# Substitutions in a nanobody against a DUF7344 protein

The starting design was a 118-residue nanobody (VHH), modelled against a helical surface of a DUF7344 domain-containing protein from Haladaptatus. All structures and binding effects described here were computed, not measured, and may be mistaken.

Target sequence, possibly one domain of the protein: MSDDVLLGSGFGIKGEKYDDEAVENRLDTVFEMLADHQRRYVLRYLRETDDGIGSFDDLVKYIVAHDPESGNTERVVIRLYHTTLPKLEAAQFLTYDSGSGTVRYRSNPVVEELLDCVAYVE

Starting nanobody: QVQLVEYGGGSVQAGGYLRLSCVASGSFFSEYIFGWYRQAPGKERELVASINDDGIAYYADSVKGRFTISRDNAKNTVYLQMNSLKPEDTAVYYCAAFDQDDDDYDYWGQGTQVTVSS

This is the structural model for those sequences.
């Protein structure tokens, strides 16, 4: 497992020692997060919004419309709320306020580069 | 494979309560997310509440504070406690199960009627 890549952190700094949240910045964590189709579509949507902000309801609409593997709306809502957003938030790719339904993207160049690469095969 | 059977539907007066149960058959109950959906005549089916394996619950705005979803993994059962019932809650209520790890399969019960009279 590589600790060389830290999302939102200085590259090459001693992040593993001082980063209680280190698992979210590791390269293995980035690949794990991007290995799921719904997580990729969430990040694509948010990356292209103004200021990196979106709503839960808009994410559902986007995923249903664009992810060929999404299934129906009912399935998208359940997975997004209980699995997709919690995992992305724990990895610090976004924050989610369930009270307001607001999702805020946390930009990271490594994630964005890898998303671009994956887009060519989708 | 999961089979779901709903129990506890019926007729009540407005302000009353009902408790729905969804009994699941299958060896992997603890790995599923469960949801309660409802469909009133002439309306689209809507999510009412859902609960994941950690017990974290989602509620539609229309039922927050009145409905409580819970699960009992030892009994392979999901519950919906419905308090302060309104005529607008009249619908067929369905239990559904979803695999967290993916796959294209969701599982649905046959539904149970809930009727709330004014």
């Amino acid at each position: 497992m590589s600790d060389d890549v830290l999302l939102g952190s200085g590259f090459g700094i001693k992040g593993e020692k001082y980063d209680d949240e280190a698992v979210e910045n590791r390269l293995d964590t980035v690949f794990e997060m991007l290995a799921d189709h719904q997580r990729r579509y969430v990040l694509r949507y948010l990356r292209e919004t103004d200021d990196g902000i979106g709503s839960f309801d808009d994410l559902v609409k986007y995923i249903v419309a664009h992810d060929p593997e999404s299934g129906n709306t009912e399935r998208v809502v359940i997975r997004l709320y209980h699995t997709t957003l919690p995992k992305l938030e724990a990895a610090q790719f976004l924050t989610y306020d369930s009270g307001s339904g607001t999702v805020r993207y946390r930009s990271n160049p490594v994630v964005e580069e890898l998303l671009d690469c994956v887009a060519y095969v989708e | 494979q999961v089979q779901l059977v709903e129990y506890g539907g019926g007729s009540v007066q407005a302000g009353g309560y009902l408790r729905l149960s969804c009994v699941a058959s299958g060896s992997f109950f603890s790995e599923y997310i469960f949801g309660w959906y409802r469909q009133a005549p002439g309306k689209e089916r809507e999510l009412v509440a859902s609960i994941n394996d950690d017990g974290i619950a989602y509620y539609a705005d229309s039922v927050k504070g009145r409905f409580t979803i819970s699960r009992d993994n030892a009994k392979n059962t999901v519950y919906l406690q419905m308090n302060s019932l309104k005529p607008e809650d009249t619908a067929v209520y369905y239990c559904a199960a979803f695999d967290q790890d993916d796959d294209d399969y969701d599982y649905w019960g046959q539904g149970t009627q809930v009727t709330v009279s004014s």

Residues are numbered sequentially along each chain, not by an antibody scheme. The nanobody's I33 (CDR1), L47 (framework) and F98 (CDR3) gathered around target I78, while I33, S50 and N52 (the latter two in CDR2) met target H82. Binder Y58 rested on target Y81, Y37 on target E74, and the D103 backbone hydrogen-bonded to target R75. Each round was compared with the baseline, the best design up to that point. All substitutions were in the nanobody.

## Round 1: Y58E and Y105N

Y58 in CDR2 lay against target Y81, and Y105 in CDR3 grazed target R75. With both replaced, predicted affinity was far lower, and no reliable pose emerged. Losing aromatic contact with Y81 was a plausible cause, although the substitutions were not separated.

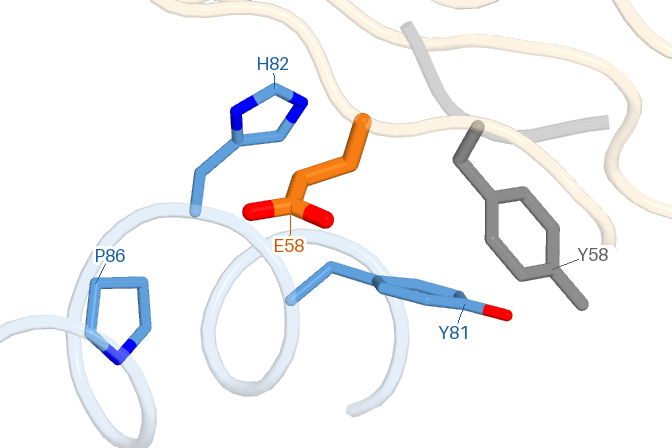
Y58E near target Y81, H82 and P86, with the old side chain gray, the new one orange and target residues blue. Dashes in these pictures mark polar contacts in a single prediction; the discussion ignores those that don't recur across predictions.

## Round 2: F98L and Q100Y

In CDR3, F98 contacted target I78 and Q100 brushed target T83. Computed binding hardly moved, so the baseline stayed. L98 still met I78, Y100 skimmed target R79 and T83, and binder L47 gained target E74. Leucine apparently sufficed to cover I78.

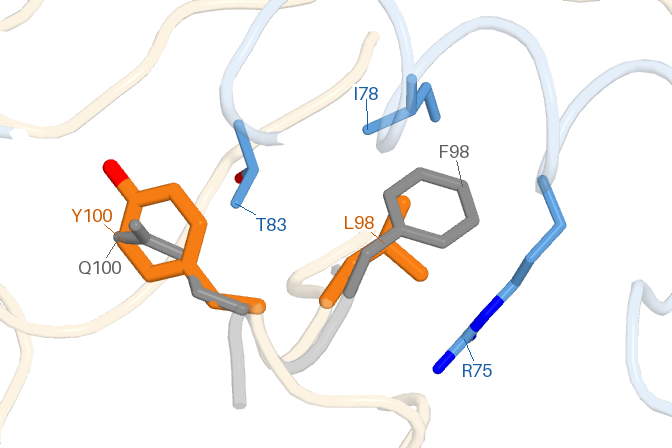
F98L and Q100Y with target R75, I78 and T83.

## Round 3: I33L and I56T

I33 spanned target I78 and H82, whereas I56 in CDR2 only edged H82. The calculation was indifferent to the pair, which was not kept. L33 retained only H82, and T56 remained peripheral. New contacts from binder Y37 to target I78 and binder L47 to target V77 may have compensated.

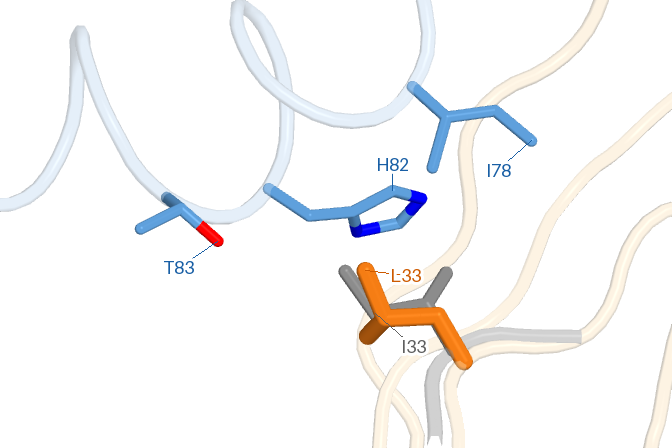
I33L with target I78, H82 and T83.

## Round 4: S50I and D102E

S50 sat against target H82 and hydrogen-bonded to it; D102 in CDR3 had no lasting partner. These substitutions were expected to hurt, and the complex could not be placed with confidence. Isoleucine's side chain cannot hydrogen-bond, making position 50 the likelier culprit.

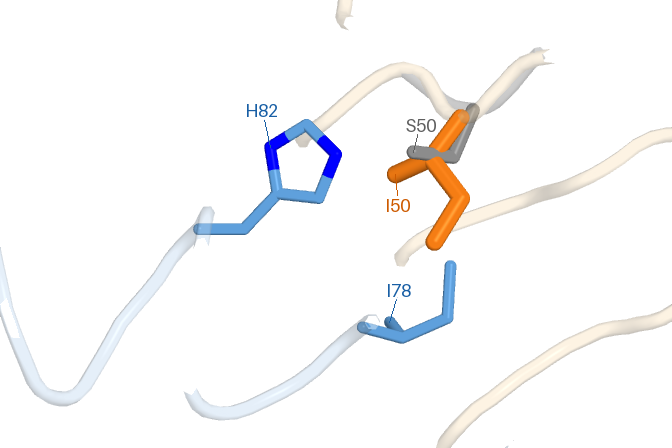
S50I laid onto the earlier design's pose, with target I78 and H82.

## Round 5: I56A and Y58W

I56 lay at the fringe of target H82, and Y58 leaned on target Y81. The modelled interface improved, and this design became the baseline. A56 stayed marginal, but W58 reached target F56 and V77 as well as Y81, and binder L47 picked up target E74. The larger indole probably covered more of this hydrophobic patch, though I56A may have contributed.

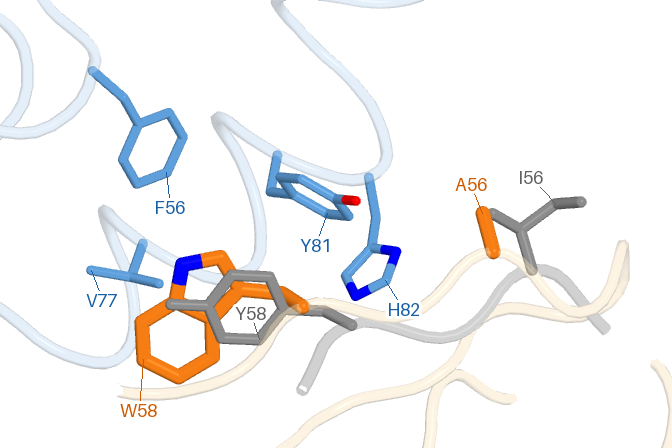
Y58W and I56A with target F56, V77, Y81 and H82.

## Round 6: S50H and N52H

Both original residues engaged target H82, S50 by a hydrogen bond and N52 by packing. The double substitution was strongly disfavored by the calculation, leaving no dependable pose. Two added rings may have crowded the target histidine.

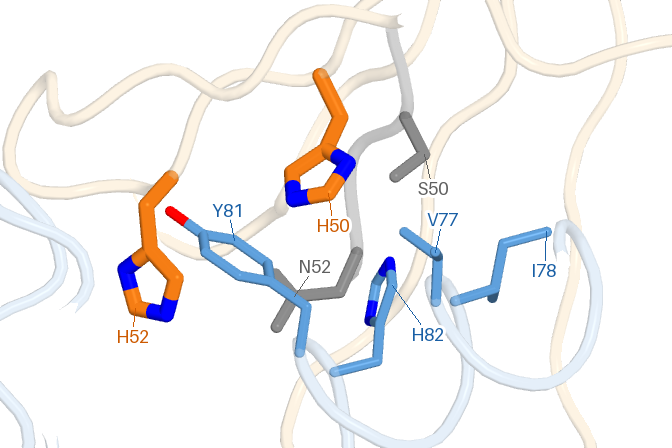
S50H and N52H with target V77, I78, Y81 and H82.

## Round 7: S50E

This round changed only the serine that hydrogen-bonded to target H82. Computed binding went down sharply, and the binding geometry became uncertain. Glutamate can accept hydrogen bonds, but it was probably too long, or too costly to bury, in serine's place.

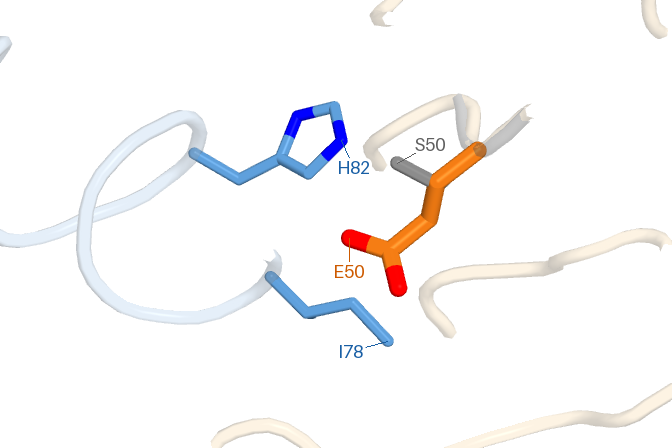
S50E laid onto the earlier design's pose, with target I78 and H82.

## Round 8: S50R and W58Y

S50 bonded to target H82, while W58 covered target F56, V77 and Y81. Predicted affinity was much lower, with no convincing arrangement of the chains. Because tyrosine at 58 had supported a pose before, suspicion fell mainly on the bulky arginine.

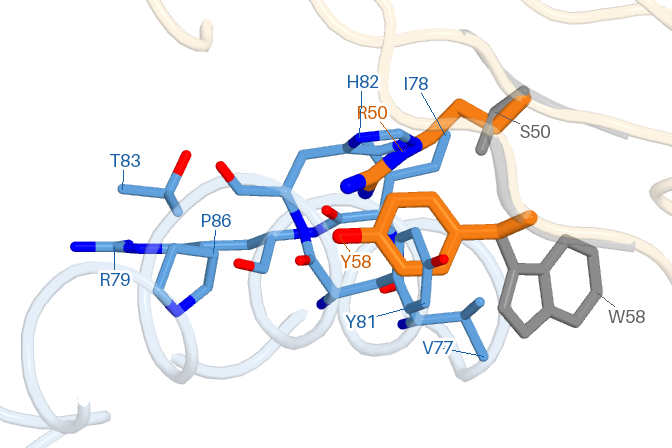
W58Y and S50R laid onto the earlier design's pose, with target V77, I78, R79, Y81, H82, T83 and P86.

## Round 9: N52S and Q100Y

N52 abutted target H82, and Q100 lightly touched target T83. Computed binding went up, and both substitutions entered the baseline. S52 and Y100 kept those same contacts, while binder S50 regained close packing on H82. A smaller neighbor may have let the histidine settle, but neither substitution was tested alone.

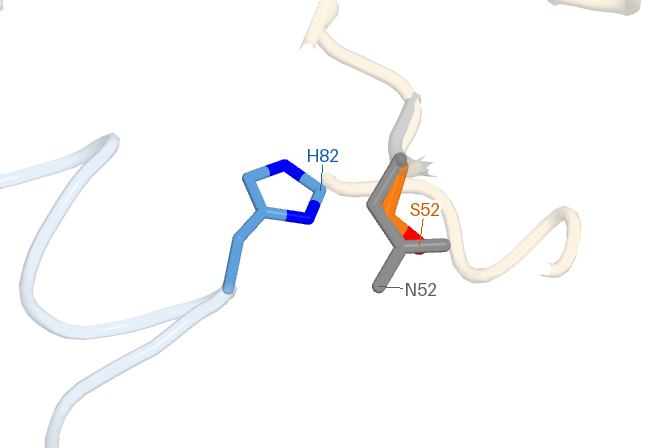
N52S with target H82.

## Round 10: W58D and F98H

W58 lay across target F56, V77 and Y81, and F98 against target I78. The modelled interface deteriorated severely, and no trustworthy pose remained. A short, charged aspartate seemed ill suited to the hydrophobic patch, although this round could not apportion the loss.

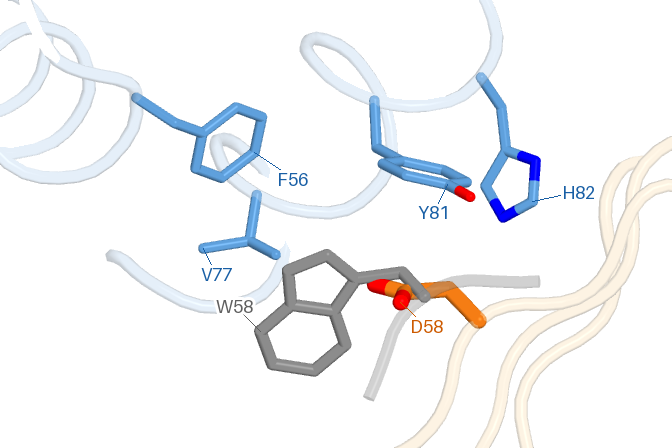
W58D with target F56, V77, Y81 and H82.

## Round 11: A57Y and Y100W

A57 in CDR2 hydrogen-bonded through its backbone to target Y81; Y100 skirted target T83. Enlarging both was expected to hurt greatly, and the nanobody found no well-defined position. Either ring might have obstructed the fit.

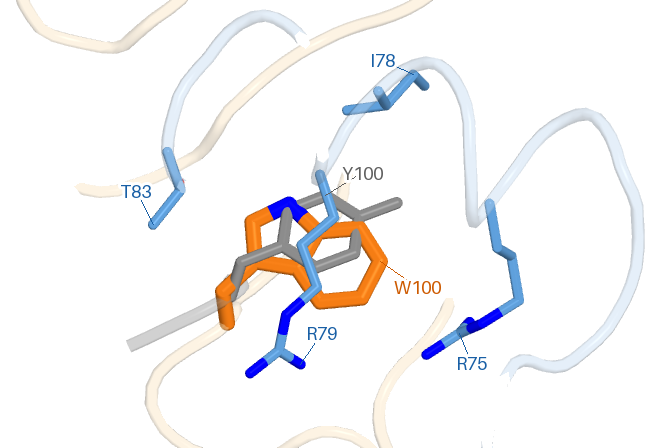
Y100W with target R75, I78, R79 and T83.

## Round 12: F98H

F98, in contact with target I78, was now replaced on its own. Predicted affinity was higher, and H98 joined the baseline. It touched I78 just as phenylalanine had, so the contacts did not explain the gain. The result did implicate W58D in the loss of round 10.

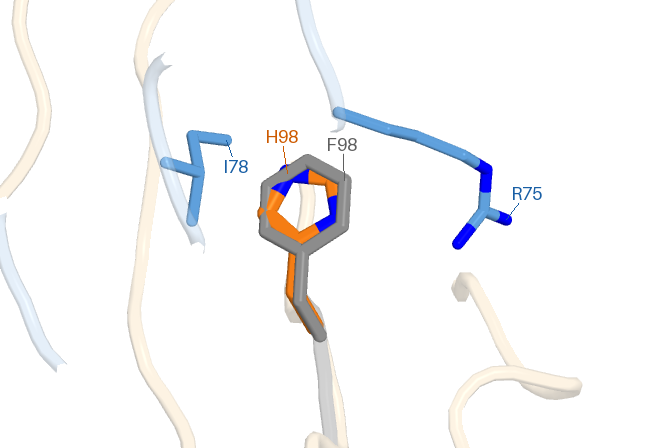
F98H with target R75 and I78.

## Round 13: A57Y

Here A57, with its backbone bond to target Y81, was the only residue changed. The calculation heavily disfavored tyrosine. The bond survived, leaving the loss unexplained by contacts; the larger side chain may have strained the local fit.

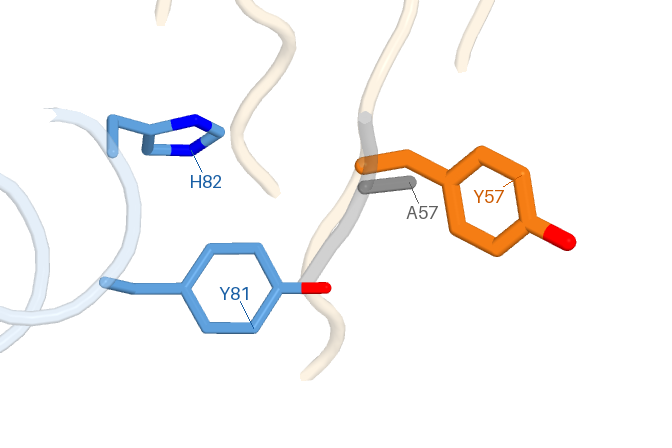
A57Y with target Y81 and H82.

## Round 14: S50N and Y100S

S50 nestled against target H82 and bonded to it, while Y100 just reached target T83. Computed binding dropped steeply, and the pose was unresolved. Even asparagine may have been too large at 50, though Y100S could have shared the blame.

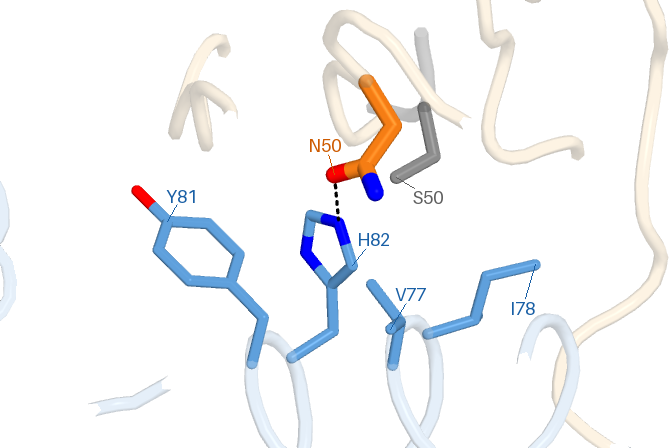
S50N with target V77, I78, Y81 and H82.

## Round 15: A57W and H98M

A57 made the backbone bond to target Y81, and H98 rested on target I78. Predicted affinity was far lower. Both contacts persisted, and binder Y100 and D103 gained packing on target H82 and R79, respectively. However, binder Y37 lost target E74, and W58 lost target F56. Bulk at 57 may have displaced the neighboring tryptophan, although H98M was not tested separately.

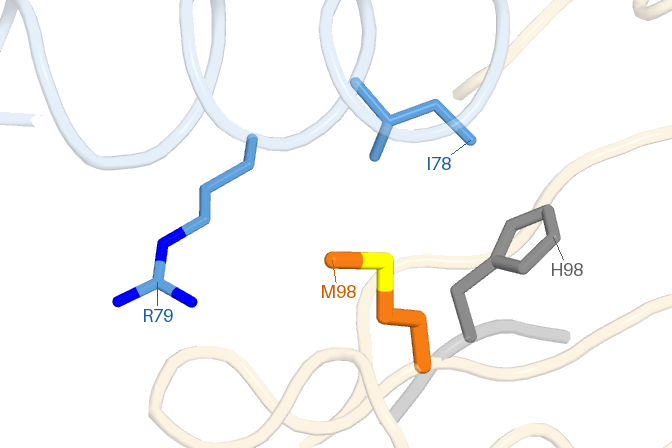
H98M with target I78 and R79.

## Round 16: D103W

D103 in CDR3 formed a salt bridge with target R79 and a backbone hydrogen bond to target R75. The substitution was expected neither to help nor to hurt, and was not retained. W103 kept the backbone bond and lay against target I78 and R79, so packing apparently offset the lost charge pair.

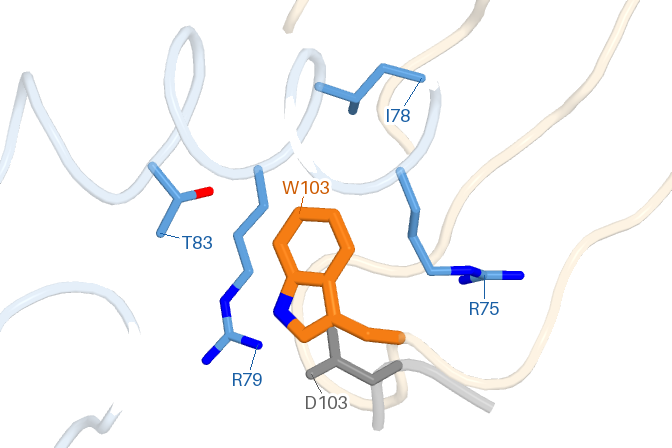
D103W with target R75, I78, R79 and T83.

## Round 17: I33T and D103L

I33 bridged target I78 and H82, while D103 held target R75 and R79. The modelled interface deteriorated, and the baseline stood. T33 kept only H82 and L103 had no stable partner, though binder S50 gained I78. Since losing the I33 contact with I78 had been tolerated in round 3, disengagement at 103 was a plausible, unproven cause.

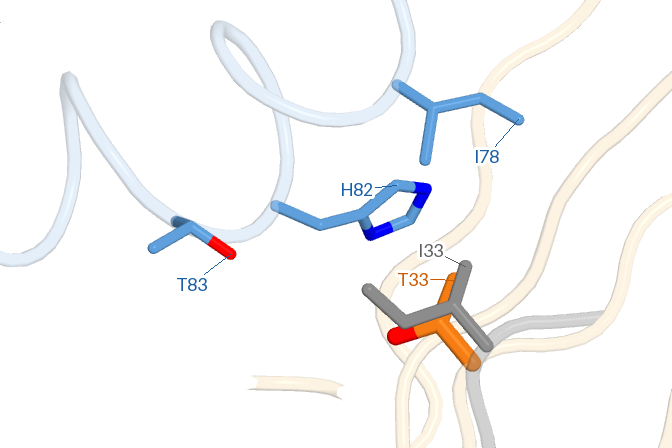
I33T with target I78, H82 and T83.

## The resulting design and the target's preferences

The best design came from round 12 and carried N52S, I56A, Y58W, F98H and Q100Y. Its predicted affinity was far higher than that of the start, with moderate confidence in the modelled interface.

Final sequence: QVQLVEYGGGSVQAGGYLRLSCVASGSFFSEYIFGWYRQAPGKERELVASISDDGAAWYADSVKGRFTISRDNAKNTVYLQMNSLKPEDTAVYYCAAHDYDDDDYDYWGQGTQVTVSS

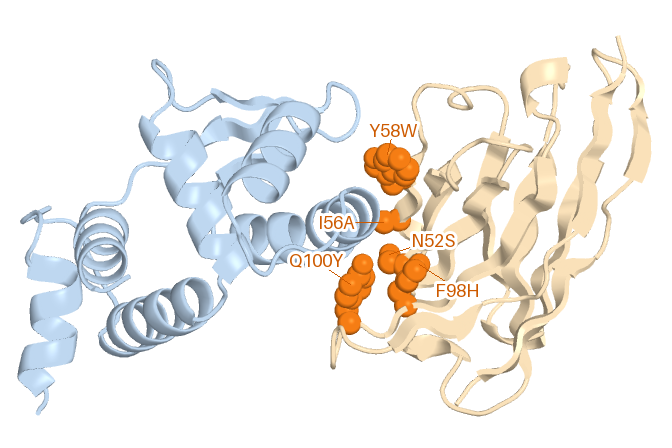
The final complex, with the target pale blue, the binder pale orange and side chains differing from the start as orange spheres.

The predictions favored a large aromatic at binder position 58, preferably tryptophan, over target F56, V77 and Y81. Target I78 was covered by binder I33, L47 and H98, with histidine preferred to phenylalanine at 98. Beside target H82, the favored arrangement had serines at binder 50 and 52, the former making a hydrogen bond. Binder A57 bonded to Y81 through its backbone and appeared to need a small side chain.

Target R75 and R79 paired with binder D106 and D103, respectively, although tryptophan served about as well at 103. Binder positions 56 and 100 stayed peripheral, and binder D61 remained near target D57, a possible repulsion that was never tested. The calculations argued chiefly against enlarging S50, placing bulky rings at 57, and putting an acidic residue at 58.